Designing a nanobody against the bacterial antitoxin SocA-like Panacea domain-containing protein

Target sequence: MYTAVDLSKYIVNKCVADGHPISNLQLQKILYYIQVEFLKQGKTAFTDQIEAWQFGPVVPNAYYYFCGFGAMRITEQYDGAAQPLAEDIDSIDNIVQEKSTMNPWQVVADTHRPGGAWESIYRDGEGNHQVIPLAVMRKLG

Starting nanobody, numbered sequentially along its chain: QVQLQESGGGLVQPGGSLRLSCAASGSVSSILAQGWYRQPPGKQREWVATIMRSGITDYADSVKGRFAISRDNAKNTVYLQMNDLKPEDTAVYYCNAHTARTTSWGQGTQVTVSS

Predicted complex (target, then binder):
Amino acid sequence: MYTAVDLSKYIVNKCVADGHPISNLQLQKILYYIQVEFLKQGKTAFTDQIEAWQFGPVVPNAYYYFCGFGAMRITEQYDGAAQPLAEDIDSIDNIVQEKSTMNPWQVVADTHRPGGAWESIYRDGEGNHQVIPLAVMRKLG
Amino acid sequence: QVQLQESGGGLVQPGGSLRLSCAASGSVSSILAQGWYRQPPGKQREWVATIMRSGITDYADSVKGRFAISRDNAKNTVYLQMNDLKPEDTAVYYCNAHTARTTSWGQGTQVTVSS
């Protein structure tokens, strides 16, 4: 079990080291997909809540931590990053590598898919900033 | 940890104004963003406004131009100035605070807009 901010530091540090720094928007989608993958395994990556925002799922605690970069890529490296457990690291790293190299707006479009977890909560704006429950992500994510 | 206390709710006529306060205590230096939410009678809690540590603000479409969120750092208090109030603004108003690890909520304050 990690916190979203500590996991975010791991992700950001890895992307900087790999030569592909990511934006806060990309980070939020990566966190979402990691949580969905952990839910498929019957566990959670973090207990921080995920909300439905206009451009897809967001973890507000992590978003506000990195919002000083605005829309820019996060180029800093952080102390206090999560140290993923041996059983978790392949799942995390595969998602980071896959999603960090995709067009960010294609990733957003994927989170918006009809019948998905985000759409079921966002409801064309009525659910803006509403929590996406773990059960909904498990079922529809 | 962060504790939050709302105040300033009450009964007001349509077109009137009211200012809500949210006093924060505890680990206030860890706060990254604070916001206001509301729960109308029989409906789900909905987002109203957010102010970030940087001072950047954002608002729900239903309140833009009528509500203003602000912060007094010396008092560790966030305000919601509500102008041109309408019956549909009737709700329990909650403040919250986000840190890197937690989200804290106040107990709520009732706002009733009625003639």

All structures and outcomes here are computed, and none has been measured in an experiment.

Step 1. Q: The binder's Arg101, in CDR3, hydrogen-bonds to the target's Thr3 and forms a salt bridge with its Asp6. What does tyrosine in place of Arg101 do? A: The change is predicted to improve binding and enters the parent sequence, the best design so far. Tyr101 hydrogen-bonds to Asp6 and rests against target Thr3 and Val5. Its ring probably covers enough surface to repay the lost salt bridge.

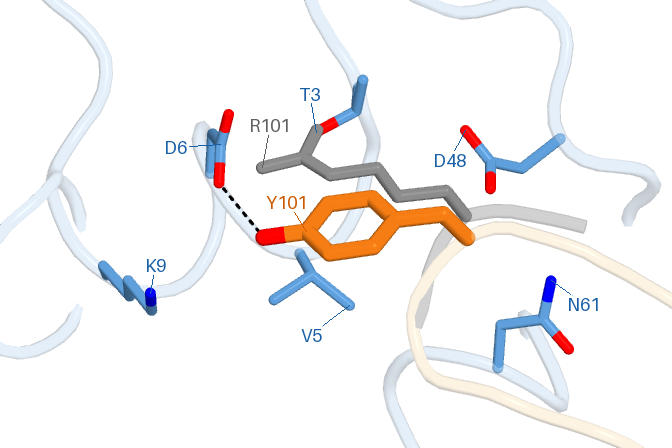
Tyrosine (new, orange) replaces the binder's Arg101 (old, gray), with target residues in blue, including Thr3, Val5 and Asp6. Dashes in these pictures mark polar contacts in a single prediction; the discussion ignores those that don't recur across predictions.

Step 2. Q: In CDR2, the binder's Met52 lies against target Tyr64 and Cys67, while its Tyr101 holds Thr3, Val5 and Asp6. What follows from leucine in place of Met52 and threonine in place of Tyr101? A: Predicted affinity decreases sharply, so the parent sequence stays. The complex cannot be modelled reliably, leaving no new contacts to read. Threonine may be too short to stand in for tyrosine, but either change could be responsible.

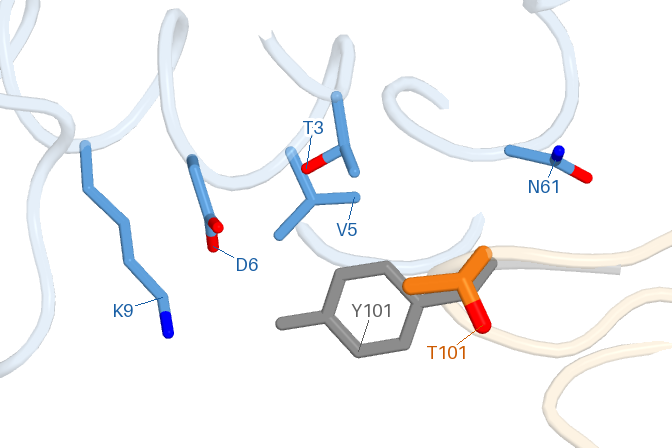
Threonine replaces the binder's Tyr101, shown with target Thr3, Val5 and Asp6.

Step 3. Q: The binder's Leu32, in CDR1, sits against target Tyr64 and Tyr65. How does glutamate in place of Leu32 fare alongside isoleucine in place of Tyr101, the partner of target Thr3, Val5 and Asp6? A: The pair comes out far behind in the prediction and is dropped. Glu32 still meets both tyrosines, but Ile101 keeps only Thr3. Isoleucine cannot hydrogen-bond to Asp6 through its side chain, and a charge beside the rings may add to the cost.

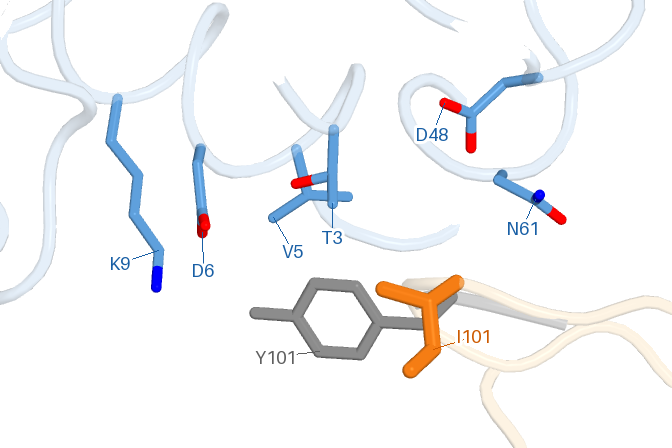
Isoleucine replaces the binder's Tyr101, shown with target Thr3, Val5 and Asp6.

Step 4. Q: The binder's Ala33, in CDR1, contacts target Tyr64, and its Thr99, in CDR3, grazes target Asn61. What about glycine in place of Ala33 and valine in place of Thr99? A: These changes are expected to hurt greatly, and neither is kept. No dependable binding arrangement emerges. Glycine removes a methyl group and valine a hydroxyl, but which matters is unknown.

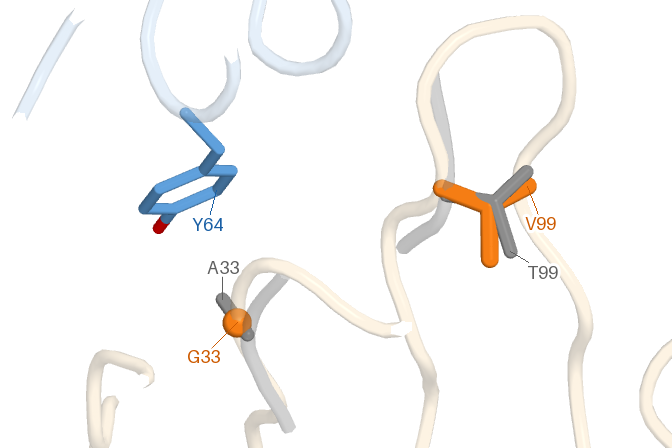
Glycine and valine replace the binder's Ala33 and Thr99, with target Tyr64 drawn.

Step 5. Q: Suppose the binder takes glycine in place of Leu32, which contacts target Tyr64 and Tyr65, and glutamate in place of Thr99, which brushes target Asn61. What happens? A: The combination is predicted to be strongly deleterious and is discarded. The nanobody docks differently, with both new residues only skimming Tyr64. Losing leucine's nonpolar bulk may remove an anchor, though glutamate could contribute.

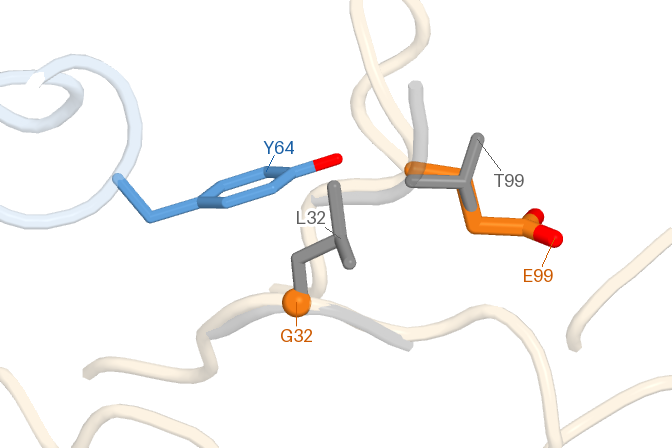
Glycine and glutamate replace the binder's Leu32 and Thr99 near target Tyr64, with the old binder laid onto the new pose.

Step 6. Q: The binder's Tyr101 engages target Thr3, Val5 and Asp6, while its CDR3 neighbor Thr102 makes faint contact with Asn61. What comes of serine in place of Tyr101 and valine in place of Thr102? A: Predicted affinity decreases steeply, leaving the parent sequence unchanged. Ser101 only grazes target Asp48 and Asn61, and Val102 stays marginal. A hydroxyl on so short a side chain apparently cannot reach Asp6.

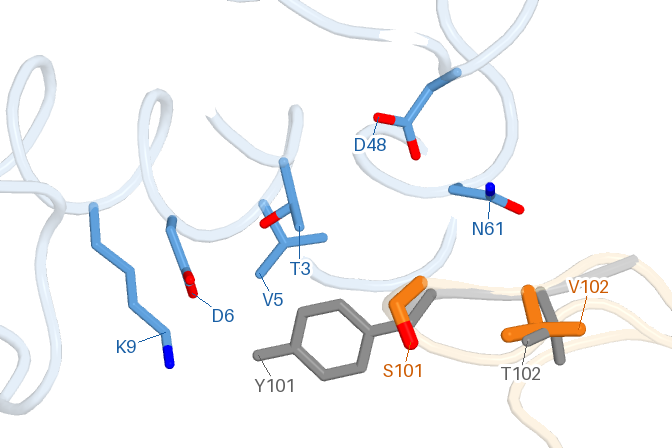
Serine and valine replace the binder's Tyr101 and Thr102, shown with target residues including Asp6, Asp48 and Asn61.

Step 7. Q: The binder's Ser54, in CDR2, has no lasting target contact, and its Thr102 just brushes target Asn61. How do phenylalanine in place of Ser54 and tyrosine in place of Thr102 perform? A: They come out ahead in the prediction, and both join the parent sequence. Phe54 settles against target Gly68, whose lack of a side chain may leave room for a ring. Tyr102 still hardly meets Asn61. Two hydrogen bonds also appear, from binder Arg53 to the backbone of target Tyr65 and from the binder's Thr99 backbone to Asn61, so the loops may sit better overall.

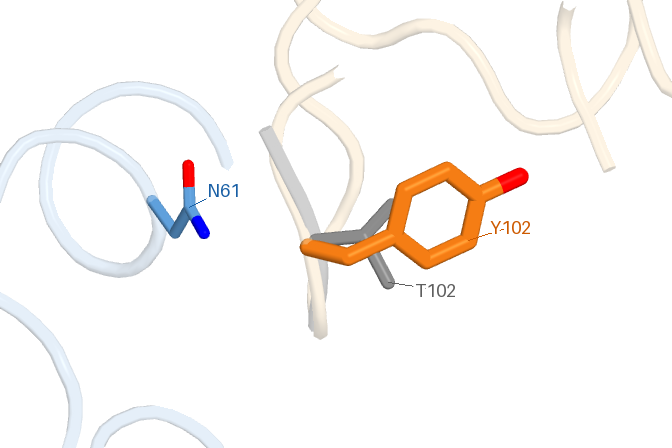
Tyrosine replaces the binder's Thr102 near target Asn61.

Step 8. Q: The binder's Thr50, in CDR2, leans on target Tyr64, and its Tyr102 grazes Asn61. What is the effect of asparagine in place of Thr50 and tryptophan in place of Tyr102? A: They are predicted to impair binding severely and are set aside. Asn50 hydrogen-bonds to Tyr64 and Trp102 remains peripheral, but both hydrogen bonds gained in step 7 vanish. One new bond seemingly cannot offset disturbances elsewhere.

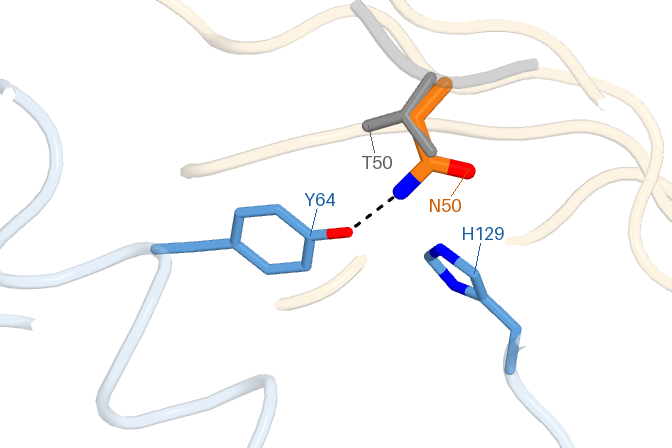
Asparagine replaces the binder's Thr50, shown with target Tyr64 and His129.

Step 9. Q: The binder's Met52 touches target Tyr64 and Cys67. Its His98, in CDR3, lies against target Pro60 and Tyr64 and hydrogen-bonds to Asn61. What results from proline in place of Met52 and tyrosine in place of His98? A: Predicted affinity increases, and both changes are carried forward. Pro52 keeps only Tyr64, while Tyr98 keeps Pro60 and Tyr64 without the hydrogen bond. Elsewhere in the binder, Arg53 loses its bond, Tyr101 now presses against target Asp6, and the Tyr102 backbone bonds to Asn61. Proline may stiffen CDR2 and tyrosine may reseat CDR3, but their shares cannot be separated.

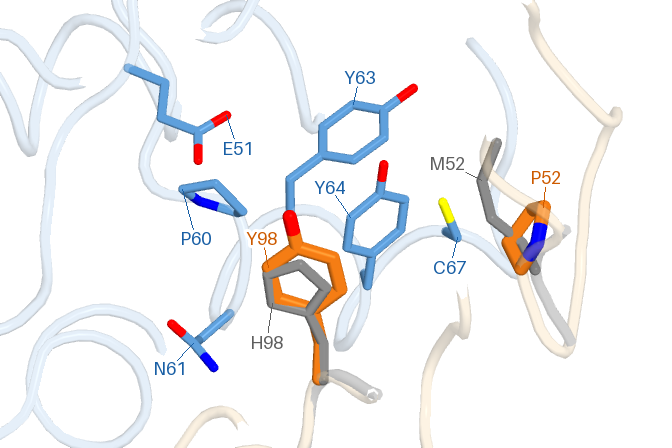
Tyrosine and proline replace the binder's His98 and Met52, shown with target Pro60, Asn61, Tyr64 and Cys67.

Step 10. Q: The binder's Leu32 still contacts target Tyr64 and Tyr65, and its Tyr101 lies against Thr3 and Asp6, bonding to the latter. What about arginine in place of Leu32 and serine in place of Tyr101? A: This design falls far behind in the prediction and is dropped. Arg32 retains both tyrosines, but Ser101 merely brushes target Asp48 and Asn61. Binder residues 99 and 102 lose their backbone bonds to Asn61, suggesting that CDR3 has loosened.

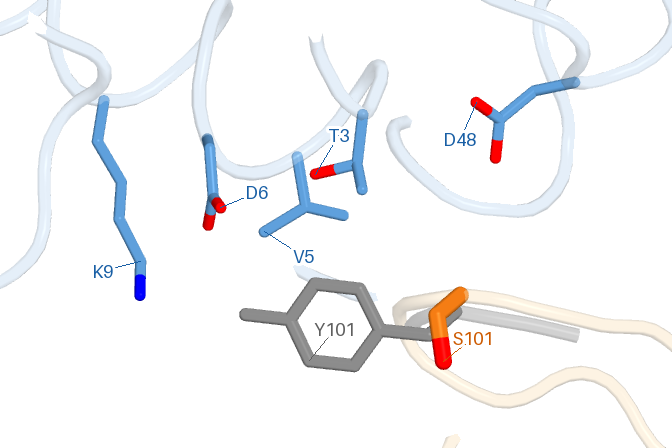
Serine replaces the binder's Tyr101, shown with target Thr3, Asp6 and Asp48.

Step 11. Q: With those same contacts in play, how does the binder respond to valine in place of Leu32 and histidine in place of Tyr101? A: The changes are expected to hurt, and the parent sequence stands. Val32 keeps target Tyr64 and Tyr65, while His101 only skims target Thr3 and Asp6 and makes no hydrogen bond. The smaller ring probably lacks tyrosine's reach, though valine may share the cost.

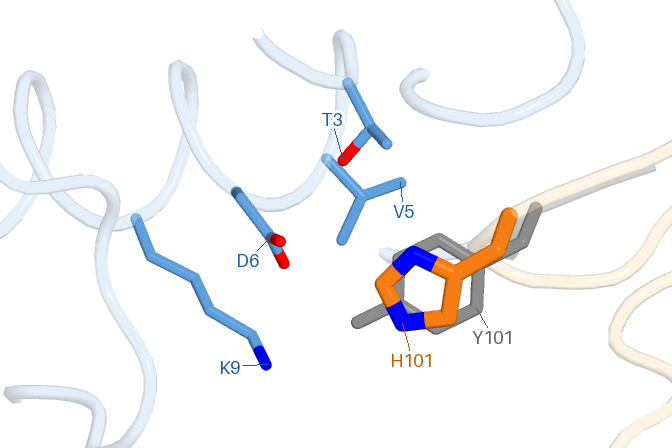
Histidine replaces the binder's Tyr101, shown with target Thr3 and Asp6.

Step 12. Q: The binder's Tyr102 hydrogen-bonds to target Asn61 through its backbone. What does threonine in place of Tyr102 do alone? A: This reversion is predicted to be deleterious, so tyrosine stays. The backbone bond survives, but binder Tyr101 no longer lies snugly against target Asp6. Tyr102 may therefore work indirectly, by positioning its neighbor.

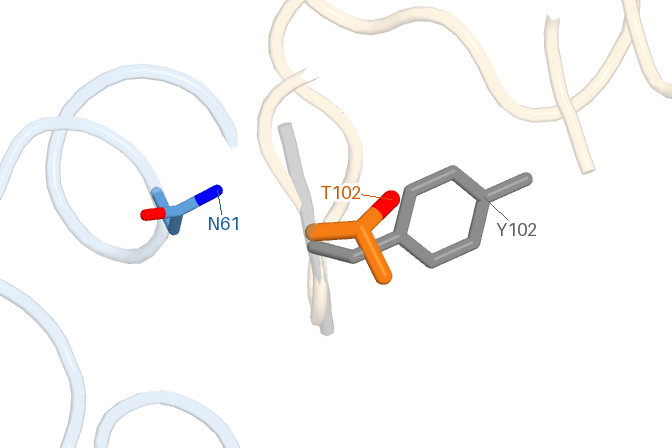
Threonine replaces the binder's Tyr102 beside target Asn61.

Step 13. Q: The binder's Ile56, in CDR2, has no persistent target contact, and its Thr99 backbone bonds to target Asn61. What follows from asparagine in place of Ile56 and glutamate in place of Thr99? A: Predicted affinity decreases, and neither is kept. Asn56 stays clear of the target and Glu99 preserves the bond, so the contacts do not explain the result.

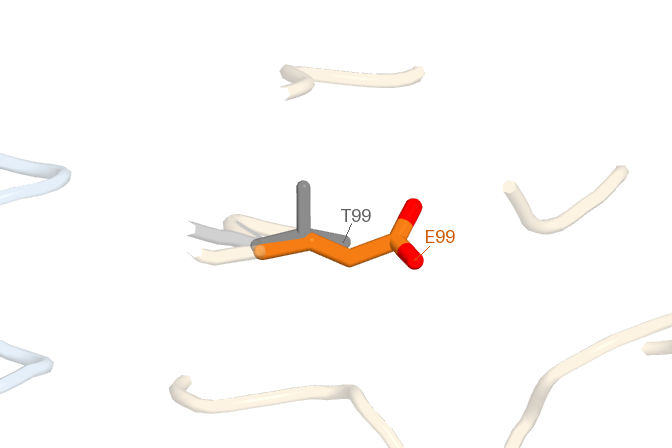
Glutamate replaces the binder's Thr99, with no target residue close enough to be drawn.

Step 14. Q: The binder's Phe54 now only grazes target Cys67 and Gly68, and its Tyr102 backbone bonds to Asn61. How do asparagine in place of Phe54 and valine in place of Tyr102 fare? A: They are expected to hurt considerably and are discarded. Asn54 brushes only Cys67. Binder residues 99 and 102 lose their bonds to Asn61, and Tyr101 its close fit against target Asp6. This fits a supporting role for Tyr102, although losing Phe54 may also count.

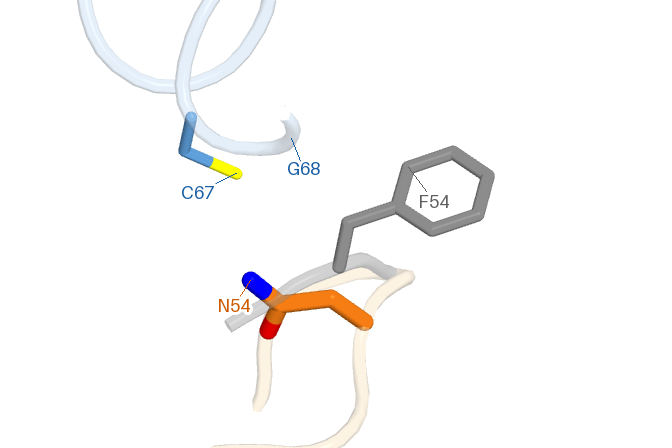
Asparagine replaces the binder's Phe54 near target Cys67 and Gly68.

Step 15. Q: The binder's Pro52 rests on target Tyr64, and its Tyr102 backbone bonds to Asn61. What comes of tyrosine in place of Pro52 and asparagine in place of Tyr102? A: The pair is predicted to impair binding greatly, so the parent sequence remains. Tyr52 spreads across target Tyr63, Tyr64 and Cys67, binder Phe54 closes on Cys67, and Asn102 keeps the backbone bond. Yet Tyr101 again eases off target Asp6. The added CDR2 contacts apparently cannot make up for a poorer CDR3 fit or the loss of proline's rigidity.

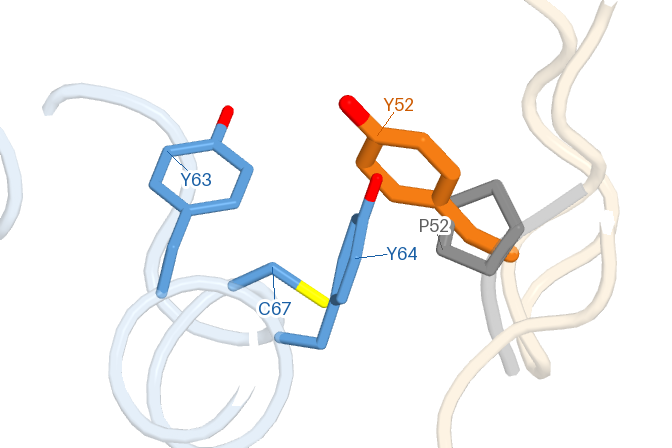
Tyrosine replaces the binder's Pro52, shown with target Tyr63, Tyr64 and Cys67.

The best design is that of step 9, carrying Pro52, Phe54, Tyr98, Tyr101 and Tyr102. It comes out far ahead of the start in the prediction, with a confidently modelled interface.

Final sequence: QVQLQESGGGLVQPGGSLRLSCAASGSVSSILAQGWYRQPPGKQREWVATIPRFGITDYADSVKGRFAISRDNAKNTVYLQMNDLKPEDTAVYYCNAYTAYYTSWGQGTQVTVSS

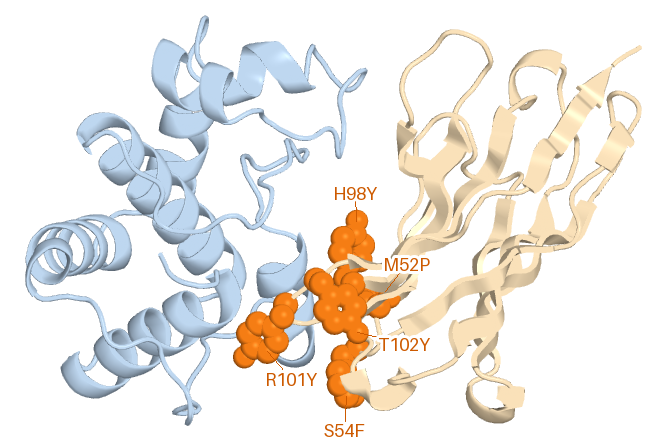
The final complex, with the target pale blue, the binder pale orange and side chains that differ from the start as orange spheres.

What does this target want? The predictions favor uncharged, largely nonpolar side chains around its Tyr64, supplied by binder Leu32, Ala33, Thr50, Pro52 and Tyr98, with Ala100 against target Val5 and Tyr65. Target Asn61 takes hydrogen bonds from binder Thr103 and the backbones of residues 99 and 102. In the binder's framework, Arg45 and Trp47 meet target Gln130 and His129, though neither was varied.

The clearest preferences, each shown by a single change, are for tyrosine at binder position 101, where a long ring with a hydroxyl reaches target Thr3 and Asp6, and at 102, where it seems to support that fit. Pro52, Phe54 and Tyr98 are favored only as members of pairs. The predictions argue against shorter side chains at 101 and against replacing Tyr102. More tentatively, since these changes never came alone, they disfavor glycine at 32 or 33, charge at 32 or 99, and new contacts that come at the expense of CDR3's hold on the target.